# A helical minibinder against archaeal ribonuclease P protein component 4

The binder covered a surface of ribonuclease P protein component 4 running from arginine-bearing helices, across a proline-containing loop, to strands with exposed hydrophobic side chains. Its second and third helices supplied most of the contacts. All structures were computed, and every binding outcome is a prediction drawn from them, not a measurement.

Target sequence: MDIAAERIDRLHDLARAAAADGEDERAKHYVRLARRVAERNRLSLPRTFKRFTCDACDAYLRPGVNARVRLQDGHVVITCDCGHHARYPYE

Starting binder: DDELKKLRKKEAKKRLRRKLRKALKEIKRKRRSKKYSADTDVDLMDEAFETIIELVREFKKNLDDDDLNEAFEEFWKEFMKD

Here is the predicted structure of the unmutated complex.
């Protein structure tokens, strides 16, 4: 088991827990740390991490709370409260 | 025929909501039985996302984006209530 990958997974869970507690800046801190670990170790971030963290502001995304998941023009669109859009085709 | 189309839309909405409730119930069951596993909770978010995609493919010919988005917003609200 790769220690760096385990650290990324742990930081992902810490971000989720912090966001659930309303600790938004702490959640962003954990997201930034996970990205740094992945970069320094040349690891790809897990798909779920990429989908549910904002590329622009590093927020942990909670649909219905600080993000919206909606259908538009053949895509599932996740919109962060900061205004960033991520698009995922479903066709 | 407009009346037949309305009936098909009404039935499709009922089926979609039933499938979403089943999916939510199953996710909550998994969450409760695996609450101490961090990897499992993260996987449930992605599982919910993939479920939405599957249901879009199934229902898009009978329901428009507004109907689908209404049902999915309800689903996400309940999913995140932990």
């Amino acid at each position: 088991m790769d220690i760096a990958a385990e650290r990324i997974d742990r930081l992902h869970d810490l971000a989720r827990a912090a966001a659930a507690d309303g600790e938004d800046e702490r959640a962003k801190h954990y997201v930034r740390l996970a990205r740094r670990v992945a970069e320094r170790n040349r690891l790809s971030l897990p798909r779920t991490f990429k989908r549910f963290t904002c590329d622009a502001c590093d927020a942990y995304l909670r649909p219905g709370v600080n993000a919206r998941v909606r259908l538009q023009d053949g895509h599932v669109v996740i919109t962060c409260d900061c205004g960033h859009h991520a698009r995922y085709p479903y066709e | 025929d407009d009346e037949l189309k309305k009936l098909r839309k009404k039935e499709a909405k009922k089926r979609l909501r039933r499938k979403l409730r089943k999916a939510l119930k199953e996710i909550k069951r998994k969450r409760r039985s695996k609450k101490y596993s961090a990897d499992t909770d993260v996987d449930l978010m992605d599982e919910a996302f993939e479920t939405i995609i599957e249901l879009v493919r199934e229902f898009k010919k009978n329901l428009d984006d507004d109907d689908l988005n209404e049902a999915f917003e309800e689903f996400w609200k309940e999913f995140m209530k932990d």

Each variant was compared with its parent, the best design up to that point. Edits always refer to binder residues.

## Variant 1

The sequence containing Val42→Ile/Glu50→Gln was predicted to bind more loosely. In the second helix, Ile42 extended valine's contact with target His12 to Asp13 and Arg16. Neutral Gln50, however, gave up the salt bridges to target Arg47 and Arg51, a possible source of the loss. Neither edit was kept.

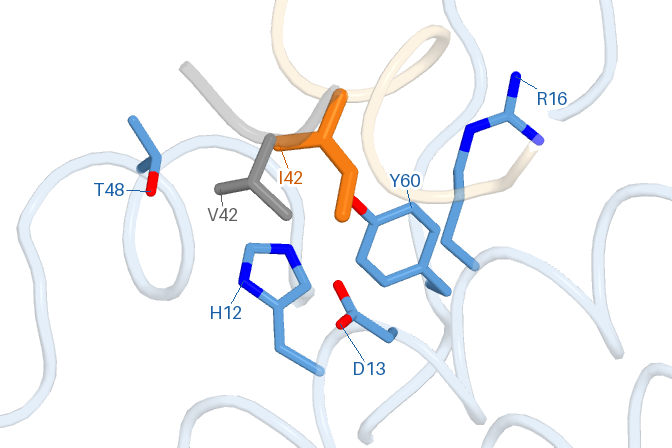
Val42→Ile near target His12, Asp13 and Arg16, with the old side chain gray, the new one orange and target residues blue. In every panel, a dashed line is a polar contact in that particular model; some don't hold up in repeat predictions, and the text doesn't count them.

## Variant 2

Phe49→Leu/Asp65→Lys compromised predicted affinity and was dropped. Phe49, in the second helix, had spanned target Arg51, Phe52, Val76, Ile78 and Tyr88, whereas leucine reached only Arg51 and Phe52. Position 65 was marginal with either residue, so the missing aromatic ring seemed the likelier cause.

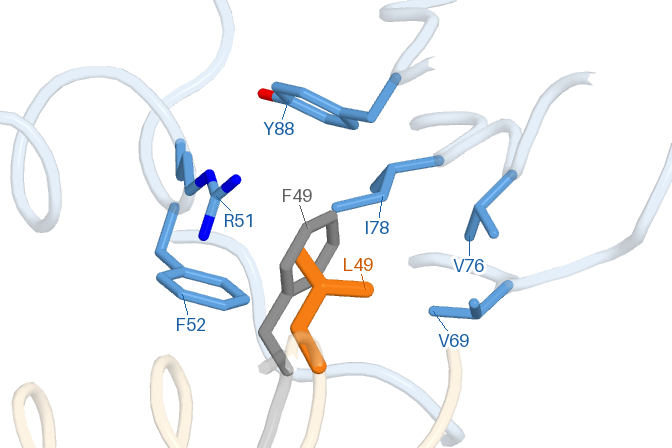
Phe49→Leu with target Arg51, Phe52, Val76, Ile78 and Tyr88.

## Variant 3

Computed binding for Ala38→Val/Asn69→Tyr was much weaker, and the parent stood. Loop position 38 made no lasting contact either way. Asn69, in the third helix, had hydrogen-bonded to the backbone of target Leu71. Tyrosine lay along target Arg68, Val69 and Arg70 without that bond, probably loosening the hold on the strand.

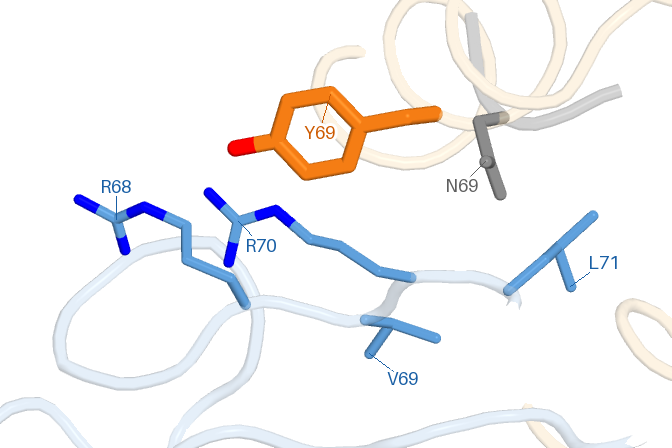
Asn69→Tyr with target Arg68, Val69, Arg70 and Leu71.

## Variant 4

The sequence containing Ile53→Leu/Val56→Phe was predicted to bind far more loosely and was set aside. Both second-helix residues had touched target Tyr90. Afterwards, Leu53 met target Val76 and Phe56 retained only target Leu71. Since both remained hydrophobic, shape was a plausible problem.

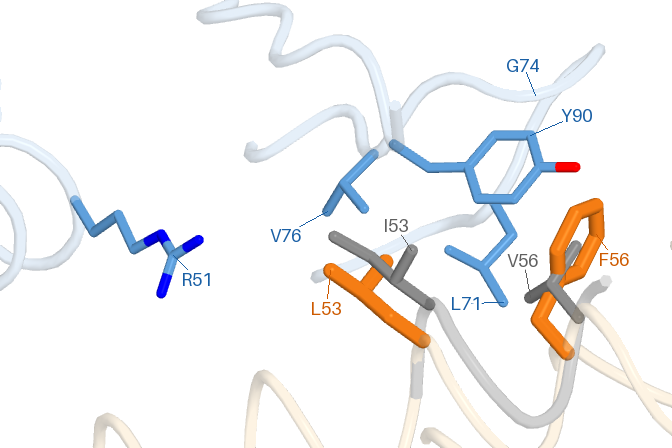
Ile53→Leu/Val56→Phe with target Leu71, Val76 and Tyr90.

## Variant 5

Val42→Asn/Asp46→Gln left predicted affinity about the same, so the parent stayed. Asn42 added hydrogen bonds to target His12, Asp13 and Tyr60. In the same helix, Gln46 exchanged aspartate's salt bridges with target Arg47 and Arg51 for hydrogen bonds to Thr48 and Arg51. The new polar contacts may have offset the lost charge.

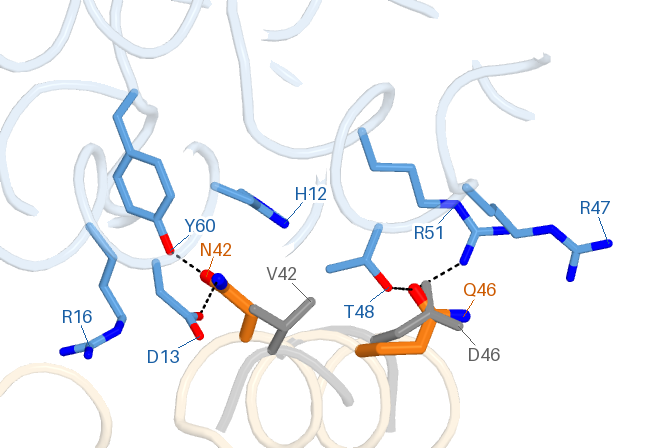
Val42→Asn/Asp46→Gln with target His12, Asp13, Arg47, Thr48, Arg51 and Tyr60.

## Variant 6

For Met45→Ser/Phe72→Glu, computed binding was much weaker, and both edits were discarded. Met45, in the second helix, had reached target Phe52 and Pro63, but short serine met only Phe52. In the third helix, Phe72's contact with target Leu71 gave way to a glutamate against target Val69. Either the lost reach or a charge on nonpolar surface could have been responsible.

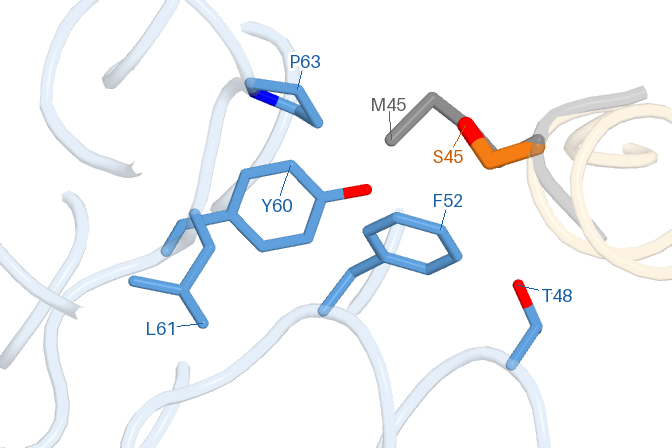
Met45→Ser with target Phe52, Tyr60, Leu61 and Pro63.

## Variant 7

The sequence containing Ala38→Asn/Trp76→Phe was predicted to bind far more loosely and was not kept. Position 38 remained off the interface. Trp76, in the third helix, had rested against target Phe52, Pro63 and Val69, and phenylalanine retained only Pro63 and Val69. The smaller ring probably filled this patch less completely.

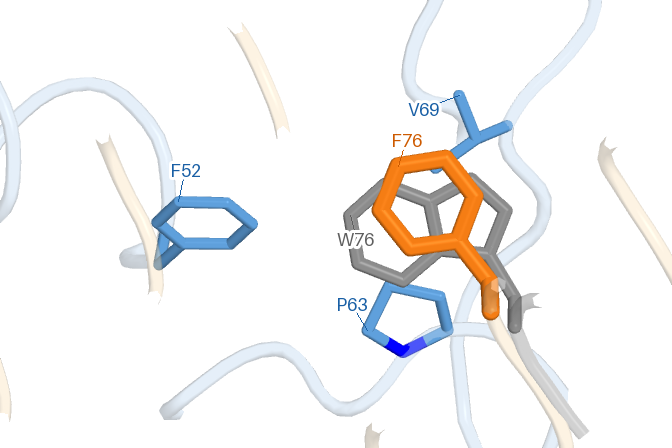
Trp76→Phe with target Phe52, Pro63 and Val69.

## Variant 8

Asp46→Glu/Glu50→Asp sharply reduced predicted affinity, leaving the parent in place. Each acid had paired with target Arg47 and Arg51. After the swap, Glu46 merely touched target Thr48 and Asp50 paired with Arg51 alone. The charge was unchanged, suggesting that the combination of side-chain lengths mattered.

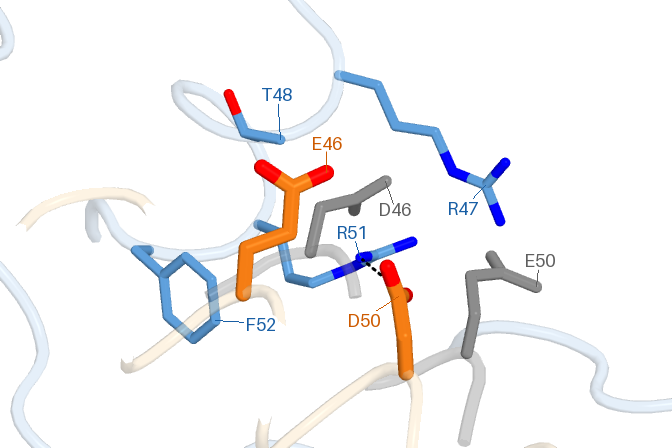
Asp46→Glu/Glu50→Asp with target Arg47, Thr48, Arg51 and Phe52.

## Variant 9

Computed binding for Ala38→Met/Trp76→Gly was much weaker, and the pair was dropped. Met38 only grazed target Asp13, while Gly76 lost all of tryptophan's steady contacts. Glycine probably left the hydrophobic patch uncovered and may also have destabilized the helix.

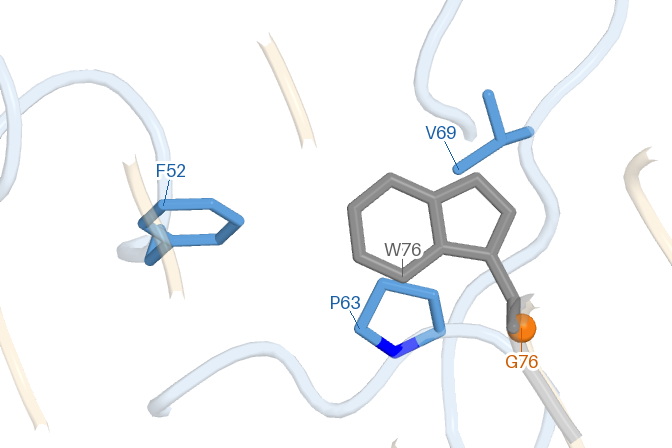
Trp76→Gly with target Phe52, Pro63 and Val69.

## Variant 10

The sequence containing Asp46→Glu/Val56→Ala was predicted to bind about as tightly as the parent, which was retained. Glu46 lost target Arg47 but kept the salt bridge to Arg51 and hydrogen-bonded to Thr48. Ala56 lost target Leu71 but still touched Tyr90. Glu46 was therefore tolerable here, hinting that variant 8 had suffered from Asp50 or from the combination.

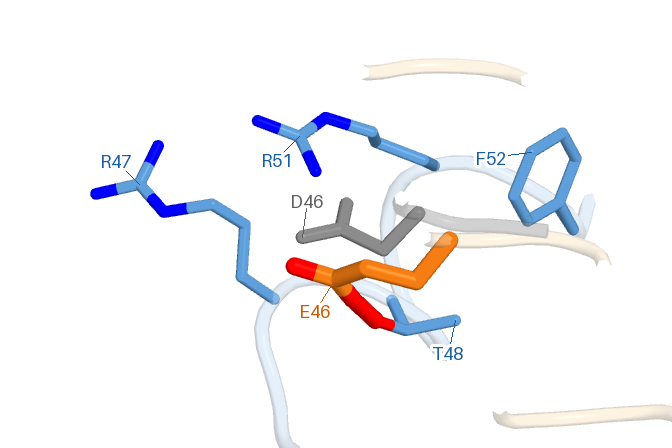
Asp46→Glu with target Arg47, Thr48, Arg51 and Phe52.

## Variant 11

Asp39→Lys/Glu50→Gln lowered predicted affinity and was not adopted. Loop residue Asp39 had only brushed target Asp13, and lysine made no stable contact. Gln50 again lost its salt bridges, and binder Asp46 also let go of target Arg47. The echo of variant 1 suggested a cost for Gln50, though it was never tested alone.

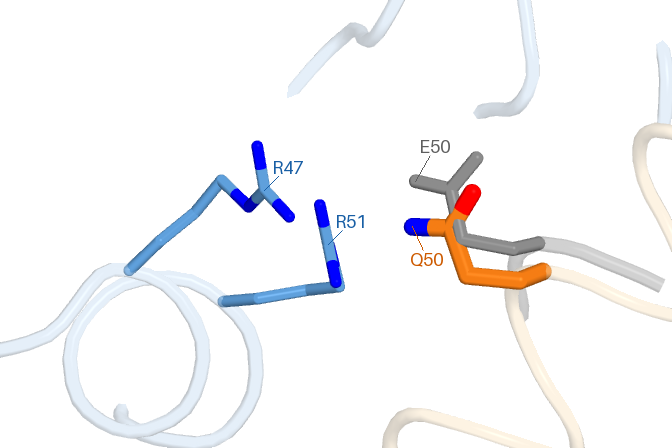
Glu50→Gln with target Arg47 and Arg51.

## Variant 12

For Val56→Pro/Trp76→Gln, computed binding was much weaker, and the parent stood. The complex could not be modelled reliably, so no new contacts could be read. Proline may have disrupted the second helix, and polar glutamine was probably a poor substitute for tryptophan against target Pro63 and Val69.

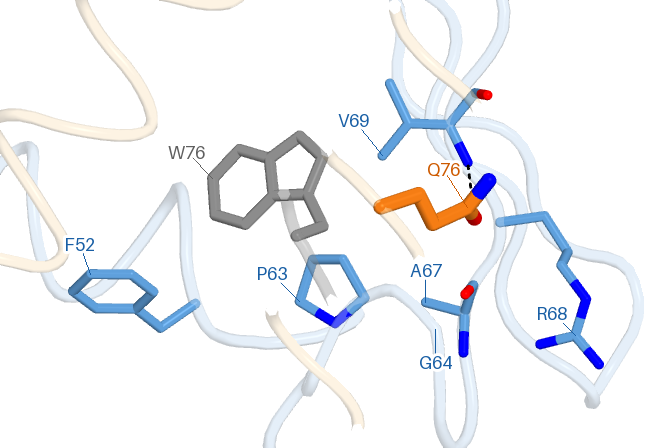
Trp76→Gln with target Phe52, Pro63 and Val69.

## Variant 13

The sequence containing Asp46→Asn/Lys60→Arg was predicted to bind more loosely and was set aside. Asn46 replaced its salt bridges with a hydrogen bond to target Arg51, and binder Glu50 lost target Arg47. Arg60 settled against target Tyr90, which lysine had only skimmed. Neutral Gln46 had been tolerated in variant 5, so lost charge alone was an incomplete explanation.

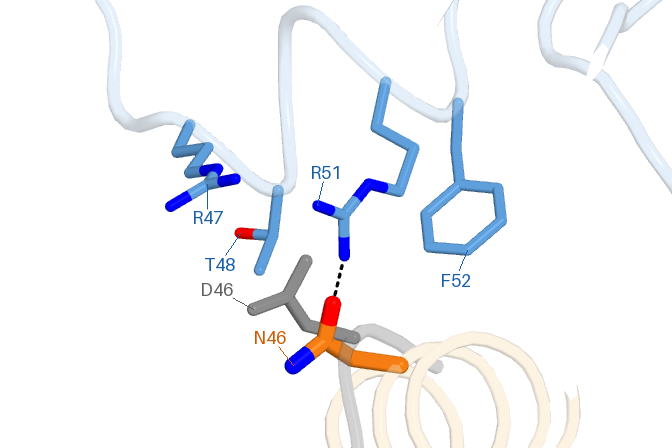
Asp46→Asn with target Arg47, Thr48, Arg51 and Phe52.

## Variant 14

Phe49→Tyr/Val56→Phe left predicted affinity essentially unchanged, and the parent stayed. Tyr49 kept target Arg51, Phe52 and Val76 but lost Ile78 and Tyr88. Phe56 held both target Leu71 and Tyr90, so its bulk alone had probably not caused the drop in variant 4. Binder Glu50 lost its salt bridges with no net penalty, which the contacts did not clearly explain.

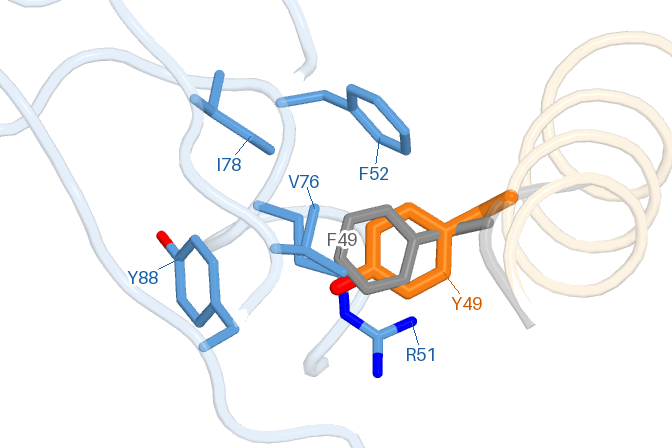
Phe49→Tyr with target Arg51, Phe52, Val76, Ile78 and Tyr88.

## Variant 15

Computed binding for Phe72→Trp/Trp76→Ile was much weaker, and both edits were discarded. No dependable binding arrangement emerged. The original rings had covered target Leu71 and the patch around Pro63, and moving tryptophan one helical turn earlier apparently could not replace that fit.

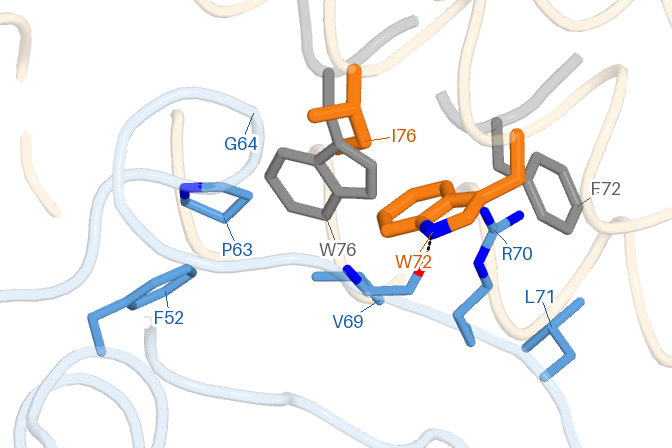
Phe72→Trp/Trp76→Ile with target Phe52, Pro63, Val69 and Leu71.

## Variant 16

The sequence containing Val56→Ala/Met80→Glu was predicted to bind more tightly and became the parent. Ala56 preserved the contacts with target Leu71 and Tyr90. Met80, in the third helix, had touched target Arg62 and Pro63 and made a backbone hydrogen bond to Arg62. Glu80 instead formed salt bridges with target Arg16 and Arg62 and touched Val65. This charge pairing was the likelier source of the gain, although it was not isolated.

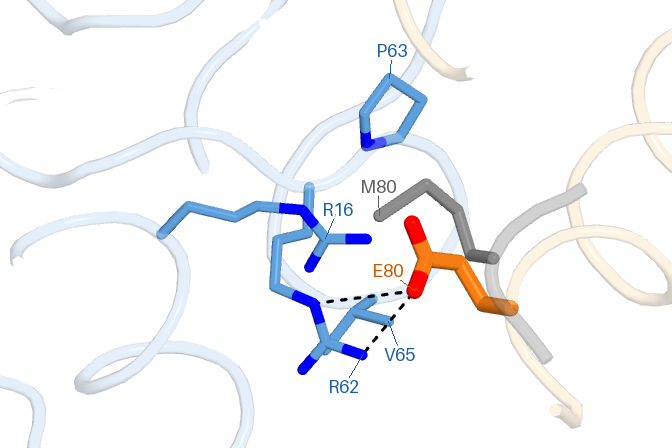
Met80→Glu with target Arg16, Arg62, Pro63 and Val65.

## Variant 17

Val42→Ile/Asn69→Asp reduced predicted affinity against the new parent and was dropped. Ile42 kept target His12 but traded Arg16 for Asp13. Asp69 retained the hydrogen bond to the backbone of target Leu71 yet lost its close packing there, and binder Asp65 lost its bond to the backbone of target Asp73. A charge may have suited this strand edge less well than an amide.

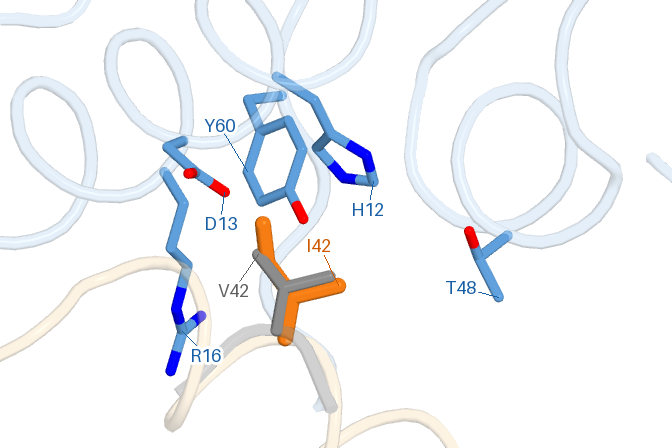
Val42→Ile with target His12, Asp13 and Arg16.

## Variant 18

For Val42→Ile/Met45→Gln, computed binding was tighter, and both edits were carried forward. Ile42 added target Asp13 to the contacts with His12 and Arg16. Met45 had lain against target Arg16, Phe52 and Tyr60. Gln45 stayed against both rings while hydrogen-bonding to Arg16, Tyr60 and the backbone of target Leu61. A similarly long side chain with a polar tip plausibly suited this mixed site, though Ile42 may have contributed.

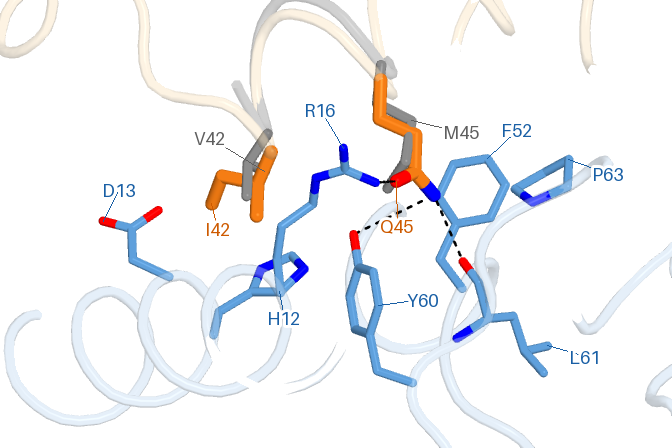
Val42→Ile/Met45→Gln with target His12, Asp13, Arg16, Phe52, Tyr60 and Leu61.

## What the target wants from a binder

Variant 18 was the best design, carrying Val42→Ile/Met45→Gln/Val56→Ala/Met80→Glu. It had a confidently modelled interface and was predicted to bind far more tightly than the starting binder.

Final binder: DDELKKLRKKEAKKRLRRKLRKALKEIKRKRRSKKYSADTDIDLQDEAFETIIELAREFKKNLDDDDLNEAFEEFWKEFEKD

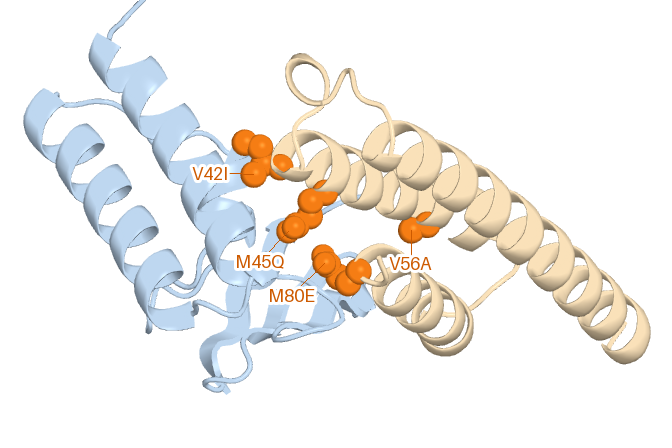
The final complex, with the target pale blue, the binder pale orange and side chains that differ from the start as orange spheres.

Edits always came in pairs, so preferences at single positions remain inferences. The predictions favored a hydrophobic center: binder Trp76 against target Pro63 and Val69, an aromatic residue at 49 against target Phe52 and Val76, Phe72 against target Leu71, and Ile53 against target Tyr90. Binder position 56 accepted alanine, valine or phenylalanine in suitable company.

Around that center, they favored polar side chains able to reach their partners. These were binder Glu80 between target Arg16 and Arg62, Gln45 by target Tyr60 and Leu61, and Asn69 at the backbone of target Leu71. Binder Asp46 and Glu50 suited the basic helix bearing target Arg47 and Arg51, with some latitude at 46.

The predictions argued most consistently against replacing binder Trp76, since every variant that did so fared much worse. They also disfavored variants that shrank binder residues 45 or 49, shortened or neutralized Glu50, replaced Asn69, put a charge at 72, or placed proline in the second helix.